# Reading a Charged, Greasy Helical Face: Worked Problems in Antibody Design

The target is an ABM domain-containing protein from an unclassified Amoebophrya. Its binding site is mostly helical and poses a mixed chemical problem. M29, A33, F34 and L37 offer a greasy surface, while acidic D26, E30 and E38 and basic R40, K41 and K83 surround it with charge. A binder has to bury the first group without mishandling the second.

The binder is an antibody Fv, with chains VH and VL numbered sequentially from their first residues. Everything here, structures and outcomes alike, is computed; nothing has been measured in an assay.

Each variant is compared with the working design, the best found so far, and replaces it only if it is predicted to bind better.

Target sequence: MTSANNQAEQTVAIYVTVEIKTDRIDDFMEAMAFNTLESRKEPGCLRFDLLKSSEKENTYHFYEIYTNAAGLAAHRETPAYKKWAAFKESGGVVSQSVSKANGLLLQ

Starting design, the first working design: VH: QVQLVQSGAEVKKPGSSVKVSCKASGGTFKDWIISWVRQAPGQGLEWMGGILTIIGFANYAQKFQGRVTITADESTSTAYMELSSLRSEDTAVYYCARIDIETGLDKYDVWGKGTTVTVSS VL: QSVLTQPPSVSAAPGQKVTISCSGSSSNIEGNEVSWYQQLPGTAPKLLIYDNSKRPSGIPDRFSGSKSGTSATLGITGLQTGDEADYYCGTLDYSKFLLWVFGGGTKLTVL

Backbone model:
């Protein structure tokens, strides 16, 4: 009996919050605008939104939805993702949190 | 229908600057990348730079870095390209062209008619 | 020098077929979607092919495109004298955000 809840087949939603160093905002915007727009070209990426917090300074969110775990894995191999990862390794991120979920009722 | 209307021809002296405008009509300007492409007489197309209008971020070809500035004014749906320290080699037709980020990142599907800039003493 | 390499010219008789090559690298052609532009004498460039092989509305199916590895190809069949133009390939280069590159252009002569 095949389970409808096989995690390899479920949509993956990711909500990321980052706080960026004040003097690194322009570098962040370049890396993340690139990652956002390139990710929308990926067949496994259903949604990628770049958001600016209306409540906290220097704080941004990414809302990402992938067809399944394989789609998310493919995203992490892209040049655009790797530029974002390199920005993080350079010390531009003050803090980051990630929430993961599966899609239930999506547009 | 989306159109890009460019400012008129310019005749300039070496060492001066030129600023060319590109006004959009139709469509949703904030969703666009506006790029500037020039073509010297008898030569090919040369990408100079582009701007993602919604965040105001511009990048430039290395050849023009330091001499070119590309800006966008959302309130008038107009992009600008300013080229400084003009030389005779800058004599060319300057085109603006757009990518609509909602339809992909790979196509300049609307072009202005070009602005002729002549640099002579 | 152009980043993308095209032959400077090609020619063929009316009714014949030509192909125009475009060679690049991993950061441009291989990693991105290729588009082609037709420039008739005295006019602005016009989008001919996008997403490697797709035609905008109004472009006849005798124009075709393909991509393999770091190379792209424009094919034109049933050549007409009105096809005499310069043809350019173009694509993003993902080494830098928004960075675009064109080929040097190919002049097509229909004899």
């Amino acid at each position: 009996m095949t389970s409808a809840n096989n995690q390899a087949e479920q949509t993956v939603a990711i909500y990321v919050t980052v706080e960026i160093k004040t003097d690194r905002i322009d570098d962040f915007m370049e890396a993340m605008a690139f990652n956002t727009l390139e990710s929308r070209k990926e067949p496994g990426c259903l949604r990628f939104d770049l958001l600016k917090s209306s409540e906290k300074e220097n704080t941004y969110h990414f809302y990402e939805i992938y067809t399944n775990a394989a789609g998310l894995a493919a995203h992490r191999e892209t040049p655009a993702y790797k530029k974002w990862a390199a920005f993080k390794e350079s010390g531009g991120v003050v803090s980051q949190s990630v929430s993961k979920a599966n899609g239930l009722l999506l547009q | 229908q989306v159109q890009l209307v460019q400012s008129g021809a310019e005749v300039k002296k070496p060492g001066s600057s030129v600023k060319v405008s590109c006004k959009a009509s139709g469509g949703t300007f904030k969703d666009w990348i506006i790029s500037w492409v020039r073509q010297a007489p008898g030569q090919g197309l040369e990408w100079m730079g582009g701007i993602l209008t919604i965040i105001g971020f511009a990048n430039y070809a290395q050849k023009f870095q330091g001499r070119v500035t590309i800006t966008a004014d959302e309130s008038t749906s107009t992009a600008y390209m300013e080229l400084s320290s003009l030389r005779s080699e800058d004599t060319a037709v300057y085109y603006c062209a757009r990518i609509d980020i909602e339809t992909g990142l790979d196509k300049y599907d609307v072009w202005g008619k070009g602005t002729t800039v002549t640099v002579s003493s | 020098q152009s980043v993308l390499t095209q032959p400077p010219s090609v020619s063929a008789a009316p009714g014949q077929k030509v192909t125009i090559s475009c060679s690049g690298s991993s950061s441009n052609i291989e990693g991105n979607e290729v588009s082609w532009y037709q420039q008739l004498p005295g006019t602005a460039p016009k989008l001919l092919i996008y997403d490697n092989s797709k035609r905008p509305s109004g472009i006849p199916d005798r124009f075709s495109g393909s991509k393999s590895g770091t190379s792209a190809t424009l094919g034109i069949t049933g050549l007409q004298t009105g096809d005499e133009a310069d043809y350019y390939c173009g694509t993003l280069d993902y080494s830098k955000f928004l960075l675009w590159v064109f080929g040097g252009g190919t002049k097509l002569t229909v004899l």

At the start, VH I55, F57 and L105 and VL Y94 and F97 supply most of the packing. VH N59 hydrogen-bonds to target E30, and VL E33 forms a salt bridge with target K41.

## 1. VH I101V

Describe the binding consequence of the VH I101V variant. In the working design, I101 sits in CDR-H3 and only grazes target L37.

Prediction: Decline. The working design stays as it is. V101 actually packs against L37, but VL F97 loses its packing on target E30. Valine is smaller than isoleucine, and a slight resettling around it may cost more than the new contact returns.

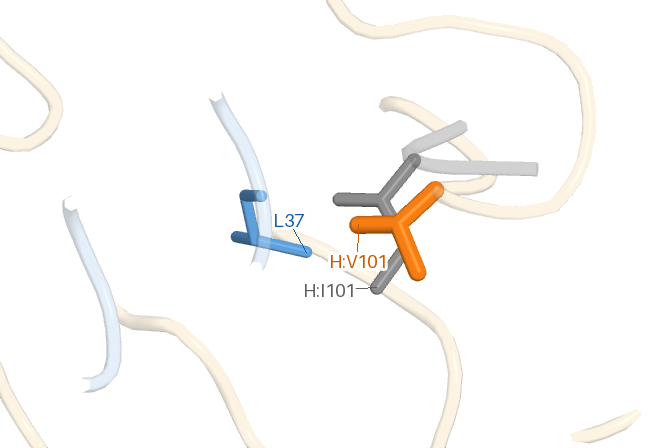
VH I101V beside target L37, with the old side chain gray, the new one orange and the target's residues blue. The close-ups each come from a single predicted structure, whose polar contacts are dashed; the text counts only contacts that most of the models share.

## 2. VL S95G

Statement: VL S95G would impair recognition of the target. True? S95 lies in CDR-L3, where its backbone hydrogen-bonds to target K83.

Prediction: True, recognition would be impaired, and the change is not kept. G95 makes only slight contact with K83, although neighbouring VL K96 now packs on target E30. Glycine gives the backbone more freedom, which probably makes that hydrogen bond harder to hold.

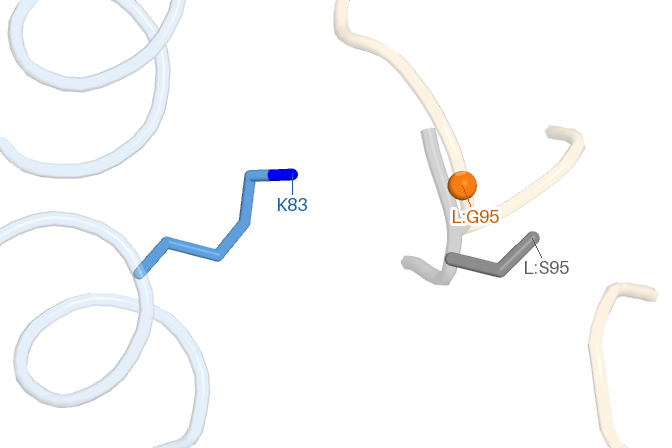
VL S95G beside target K83.

## 3. VH I55F with VL Y94L

Does combining VH I55F and VL Y94L strengthen or weaken the complex with the target? I55, in CDR-H2, packs on target M29. Y94, in CDR-L3, packs on target F34 and P79.

Prediction: Weakens it, by a large margin, so the working design stands. The model gives no reliable placement for either new side chain. Both replacements are greasy, so loss of hydrophobic character is not the obvious cause; altered shape may be. The pair cannot show which change does the harm.

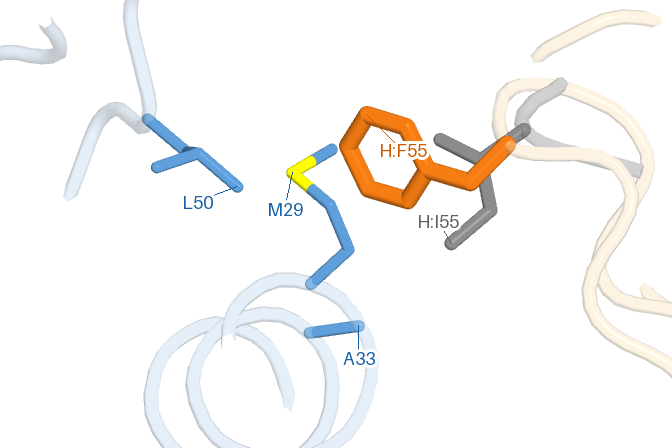
VH I55F, with target M29, A33 and L50 drawn.

## 4. VH L52K

What does VH L52K do to the binder's affinity for the target? L52, in CDR-H2, lightly touches target L37.

Prediction: Lowers it, and by a lot; leucine is retained. The variant's interface is not modelled with confidence, so no new contacts can be read. A likely reason is that lysine brings a positive charge towards a greasy part of the site, where leucine was at ease.

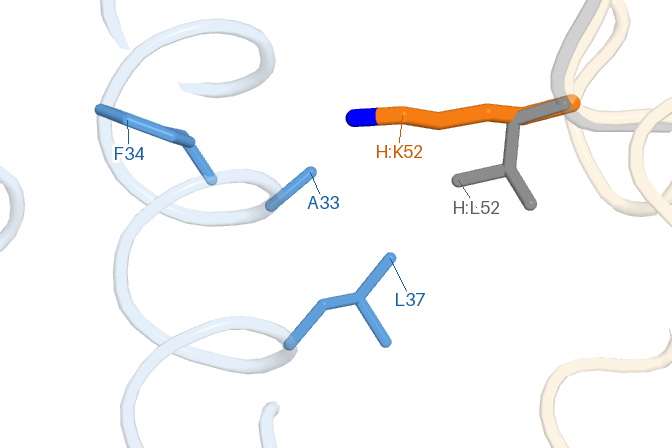
VH L52K laid onto the earlier design's pose, with target A33, F34 and L37 drawn.

## 5. VL L92Y with VL S95T

What happens to binding if we go with VL L92Y and S95T together? Both positions are in CDR-L3. L92 brushes target E38, and the backbone of S95 hydrogen-bonds to target K83.

Prediction: Nothing really; it's roughly unchanged, and the working design is kept. T95 preserves the backbone hydrogen bond to K83, while Y92 finds no lasting partner on the target. Threonine resembles serine in polarity, which fits the quiet result, though the pair could hide small opposing effects.

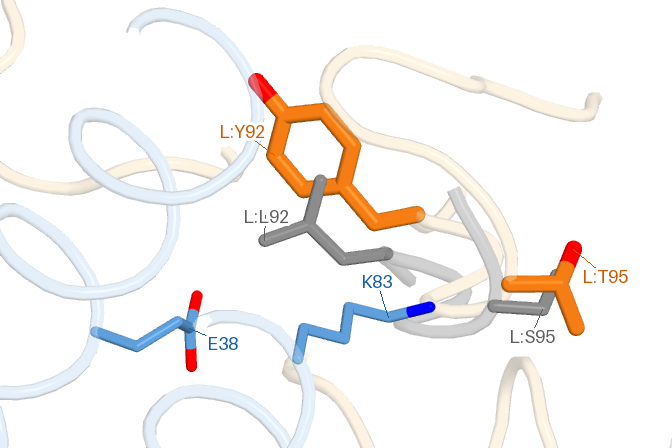
VL L92Y and S95T, with target E38 and K83 drawn.

## 6. VH F57Y with VL E33A

Predict the outcome of VH F57Y plus VL E33A on complex formation with the target. F57, in CDR-H2, packs on target E30. E33, in CDR-L1, holds a salt bridge with target K41.

Prediction: Complex formation is strongly disfavoured, and neither change is adopted. The binding pose is too uncertain to assign contacts. Alanine cannot pair with K41's charge, which may contribute, but this variant alone cannot divide the loss between the two positions.

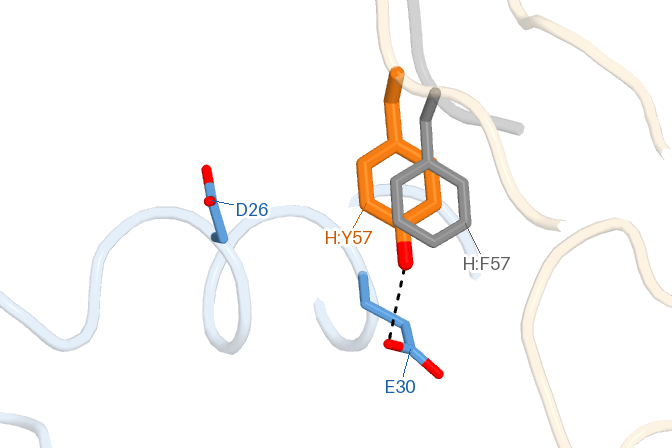
VH F57Y, with target D26 and E30 drawn.

## 7. VH L105G with VL S95G

What is the binding consequence of combining VH L105G and VL S95G? L105, in CDR-H3, packs on target L37 and K41. The backbone of S95 hydrogen-bonds to target K83.

Prediction: Decline, and a steep one; the working design is unchanged. No trustworthy pose emerges. Glycine at 105 removes a whole greasy side chain, a plausible source of much of the loss. S95G was also unfavourable alone, though less severely, so the two effects remain mixed here.

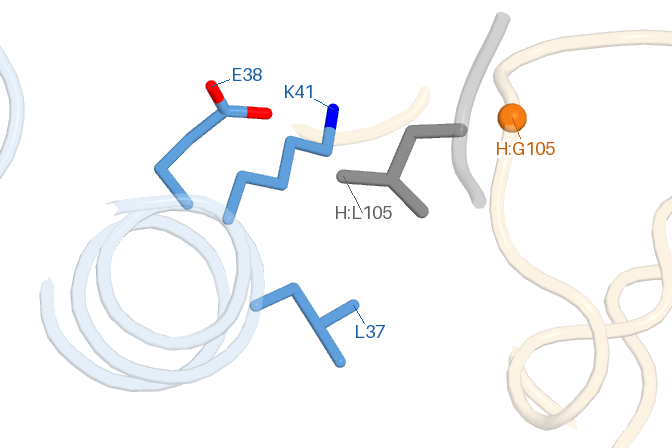
VH L105G, with target L37, E38 and K41 drawn.

## 8. VH F57Y

Statement: VH F57Y would impair recognition of the target. True? This is one of the changes from variant 6, now alone. F57 still packs on target E30.

Prediction: True, recognition would be badly impaired, so phenylalanine stays. The model cannot settle on a pose. Tyrosine adds just one polar hydroxyl to the same ring, and the contacts do not explain why so small a change costs so much. It does show that F57Y is damaging without help from E33A.

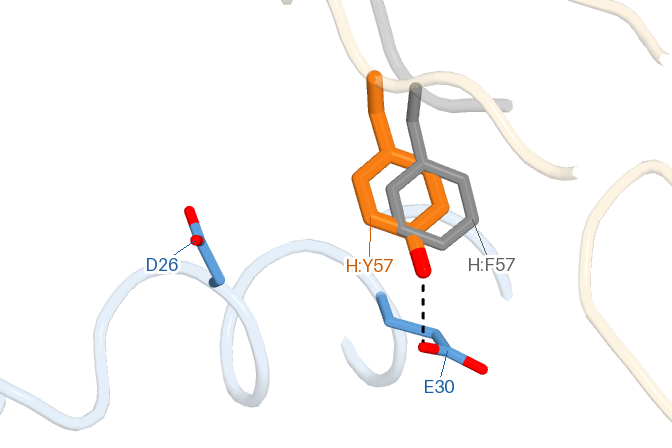
VH F57Y, with target D26 and E30 drawn.

## 9. VL N32D with VL E33A

Does moving the acid one place along CDR-L1, with VL N32D and E33A, strengthen or weaken the complex? N32 lightly touches target E38 and K41, while E33 forms a salt bridge with K41.

Prediction: Weakens it, and the original pair is kept. D32 does form a salt bridge with K41, while A33 has no stable contact. The attraction is therefore replaced, yet binding still suffers. Aspartate is shorter than glutamate and may serve less well from this position.

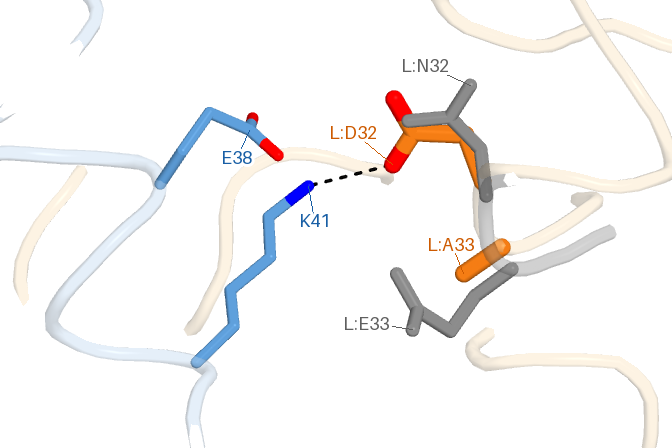
VL N32D and E33A, with target E38 and K41 drawn.

## 10. VL Y94F with VL F97Y

What does swapping the two aromatics, VL Y94F and F97Y, do to the binder's affinity for the target? Y94 packs on target F34 and P79. F97, also in CDR-L3, packs on target E30, A33, F34 and L37.

Prediction: Lowers it sharply; the swap is rejected. The new arrangement cannot be modelled confidently. Both positions remain aromatic, so aromaticity alone is evidently not enough. A hydroxyl placed at 97, amid greasy residues, may be unwelcome, but the pair does not isolate it.

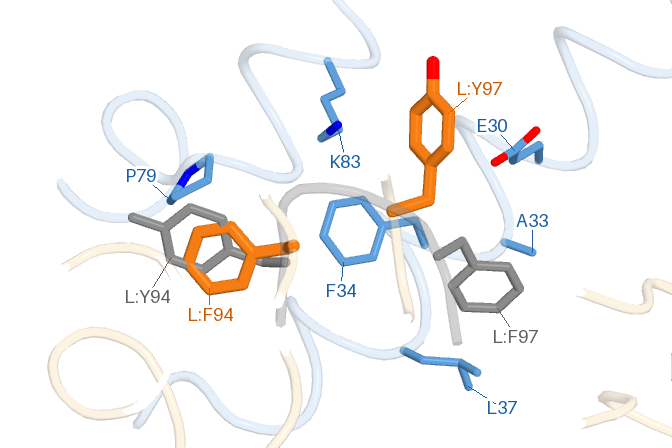
VL Y94F and F97Y laid onto the earlier design's pose, with target E30, A33, F34, L37, P79 and K83 drawn.

## 11. VH L105F with VL L92G

What happens to binding if we go with VH L105F and VL L92G? L105 packs on target L37 and K41, and L92 skims target E38.

Prediction: Binding gets much weaker, and the working design remains in place. Neither new residue can be located with confidence. Phenylalanine is bulkier than leucine and may not fit the same space, but L92G is present too, so the blame stays shared.

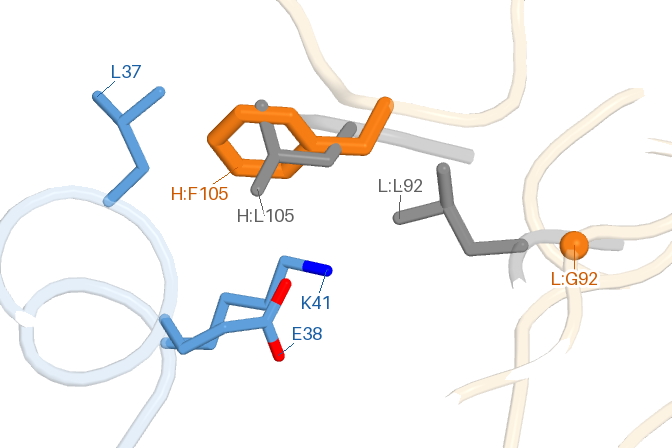
VH L105F and VL L92G, with target L37, E38 and K41 drawn.

## 12. VH L52F with VH L105I

Predict the outcome of VH L52F plus L105I on complex formation with the target. L52 barely reaches target L37; L105 packs on L37 and K41.

Prediction: Complex formation is disfavoured, and both leucines stay. Yet several contacts look healthy: F52 and VH I101 pack on L37, I105 keeps both of its partners, and VH D106 forms a salt bridge with K41. VL E33 loses its own salt bridge with K41, perhaps offsetting these gains.

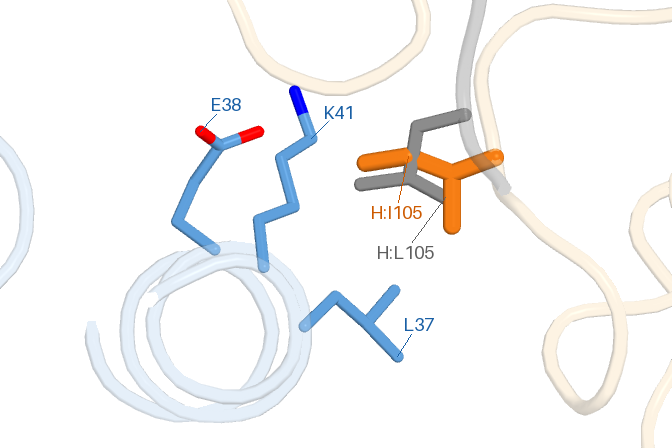
VH L105I, with target L37, E38 and K41 drawn.

## 13. VH L52Y

Describe the binding consequence of the VH L52Y variant. L52 makes slight contact with target L37.

Prediction: Decline. Leucine is kept again. Y52 has no dependable position in the model. Tyrosine is both larger and more polar than leucine, and either property could be awkward beside a greasy residue.

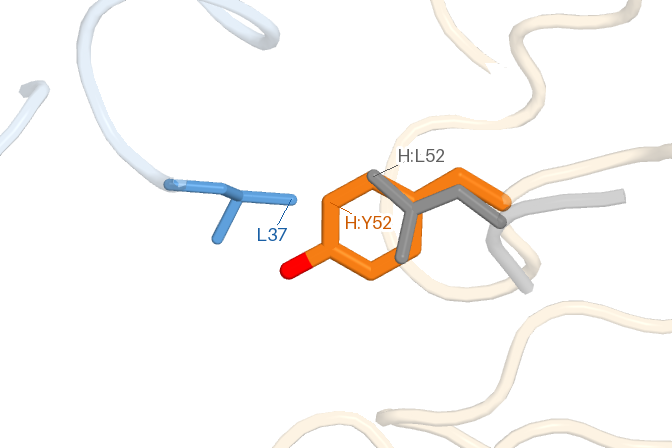
VH L52Y beside target L37.

## 14. VL L92K

Statement: VL L92K would impair recognition of the target. True? L92 has only a light touch on target E38.

Prediction: Not true; recognition would improve, and this variant becomes the working design. K92 forms a salt bridge with E38, and VH I101 now packs on target L37. The likely gain is opposite charge meeting E38, apparently enough to outweigh K92's closeness to the like charge of K41.

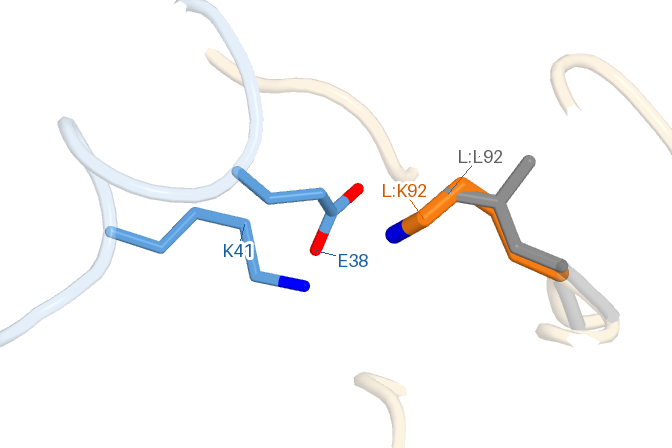
VL L92K, with target E38 and K41 drawn.

## 15. VL F97E

Does VL F97E strengthen or weaken the complex with the target? The working design now carries K92. Its F97 packs on target E30, A33, F34 and L37.

Prediction: Weakens it severely; F97 stays. No confident placement is found for E97. Glutamate swaps a large greasy ring for a negative charge, which probably suits neither the hydrophobic residues nor acidic E30.

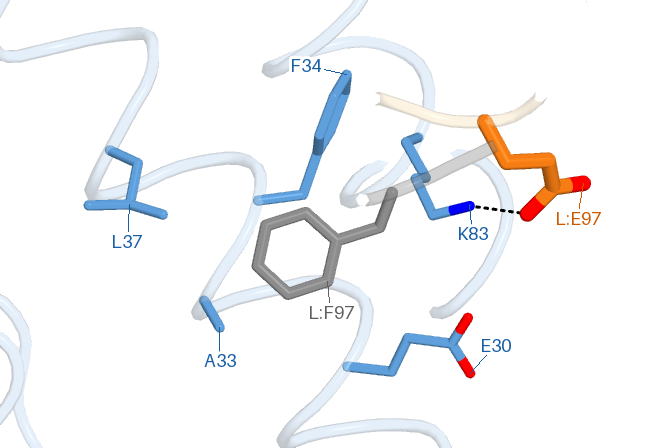
VL F97E, with target E30, A33, F34, L37 and K83 drawn.

## 16. VL Y94K

What does VL Y94K do to the binder's affinity for the target? Y94 packs on target F34 and P79.

Prediction: Lowers it greatly, so tyrosine remains. K94 has no steady contact with the target, and elsewhere the salt bridge between VH E102 and target R40 disappears. Losing an aromatic ring beside F34 and P79 is a likely part of the cost.

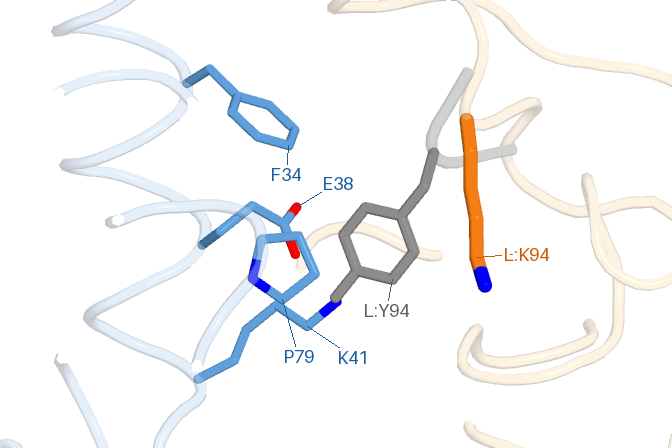
VL Y94K, with target F34, E38, K41 and P79 drawn.

## 17. VH E102Q with VH G104L

What happens to binding if we go with VH E102Q and G104L together? Both are in CDR-H3. E102 forms a salt bridge with target R40, while G104 has no steady contact.

Prediction: It improves, by a large margin, and the variant becomes the working design. Q102 loses the salt bridge, but L104 packs on R40. VH D106 gains a salt bridge with K41, despite lying near like-charged E38, while L105 gives up its packing on L37 and K41. The new contacts may outweigh the lost ones, but the pair does not reveal which change matters more.

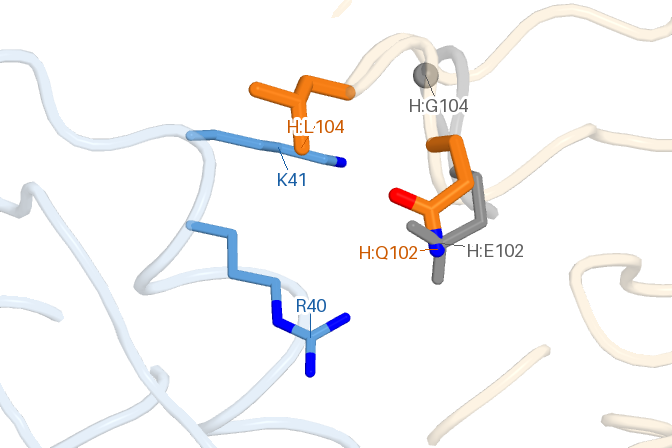
VH E102Q and G104L, with target R40 and K41 drawn.

## What this target wants from a binder

The last variant is the best design overall. It differs from the start by VL L92K, VH E102Q and VH G104L, and is predicted to bind far better.

Final design: VH: QVQLVQSGAEVKKPGSSVKVSCKASGGTFKDWIISWVRQAPGQGLEWMGGILTIIGFANYAQKFQGRVTITADESTSTAYMELSSLRSEDTAVYYCARIDIQTLLDKYDVWGKGTTVTVSS VL: QSVLTQPPSVSAAPGQKVTISCSGSSSNIEGNEVSWYQQLPGTAPKLLIYDNSKRPSGIPDRFSGSKSGTSATLGITGLQTGDEADYYCGTKDYSKFLLWVFGGGTKLTVL

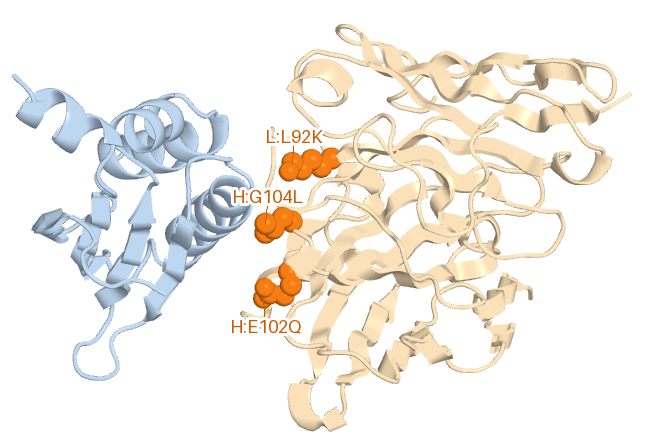
The whole final complex, with the target pale blue, the binder pale orange and the side chains that differ from the start shown as orange spheres.

The predictions favor a greasy centre. VL F97 covers A33, F34 and L37, and a charge there is strongly disfavoured. VL 94 favors tyrosine over lysine; leucine and phenylalanine were tried only alongside other changes. VH F57 should remain phenylalanine, since even tyrosine is costly. VH 52 favors leucine over lysine or tyrosine, and VH 101 favors isoleucine over valine.

Around that centre, charge should be matched. Lysine at VL 92 suits E38, and an acid facing K41 looks useful, from VL E33 or VH D106, though E33 was never tested alone. VL 95 favors serine over glycine, while threonine appears tolerable.

In CDR-H3, the Q102 and L104 pair is favored as a unit. Leucine at VH 105 remains the prudent choice, but every alternative there came with a second change. Above all, avoid putting charge into the greasy centre, and do not assume that a restored contact restores predicted binding.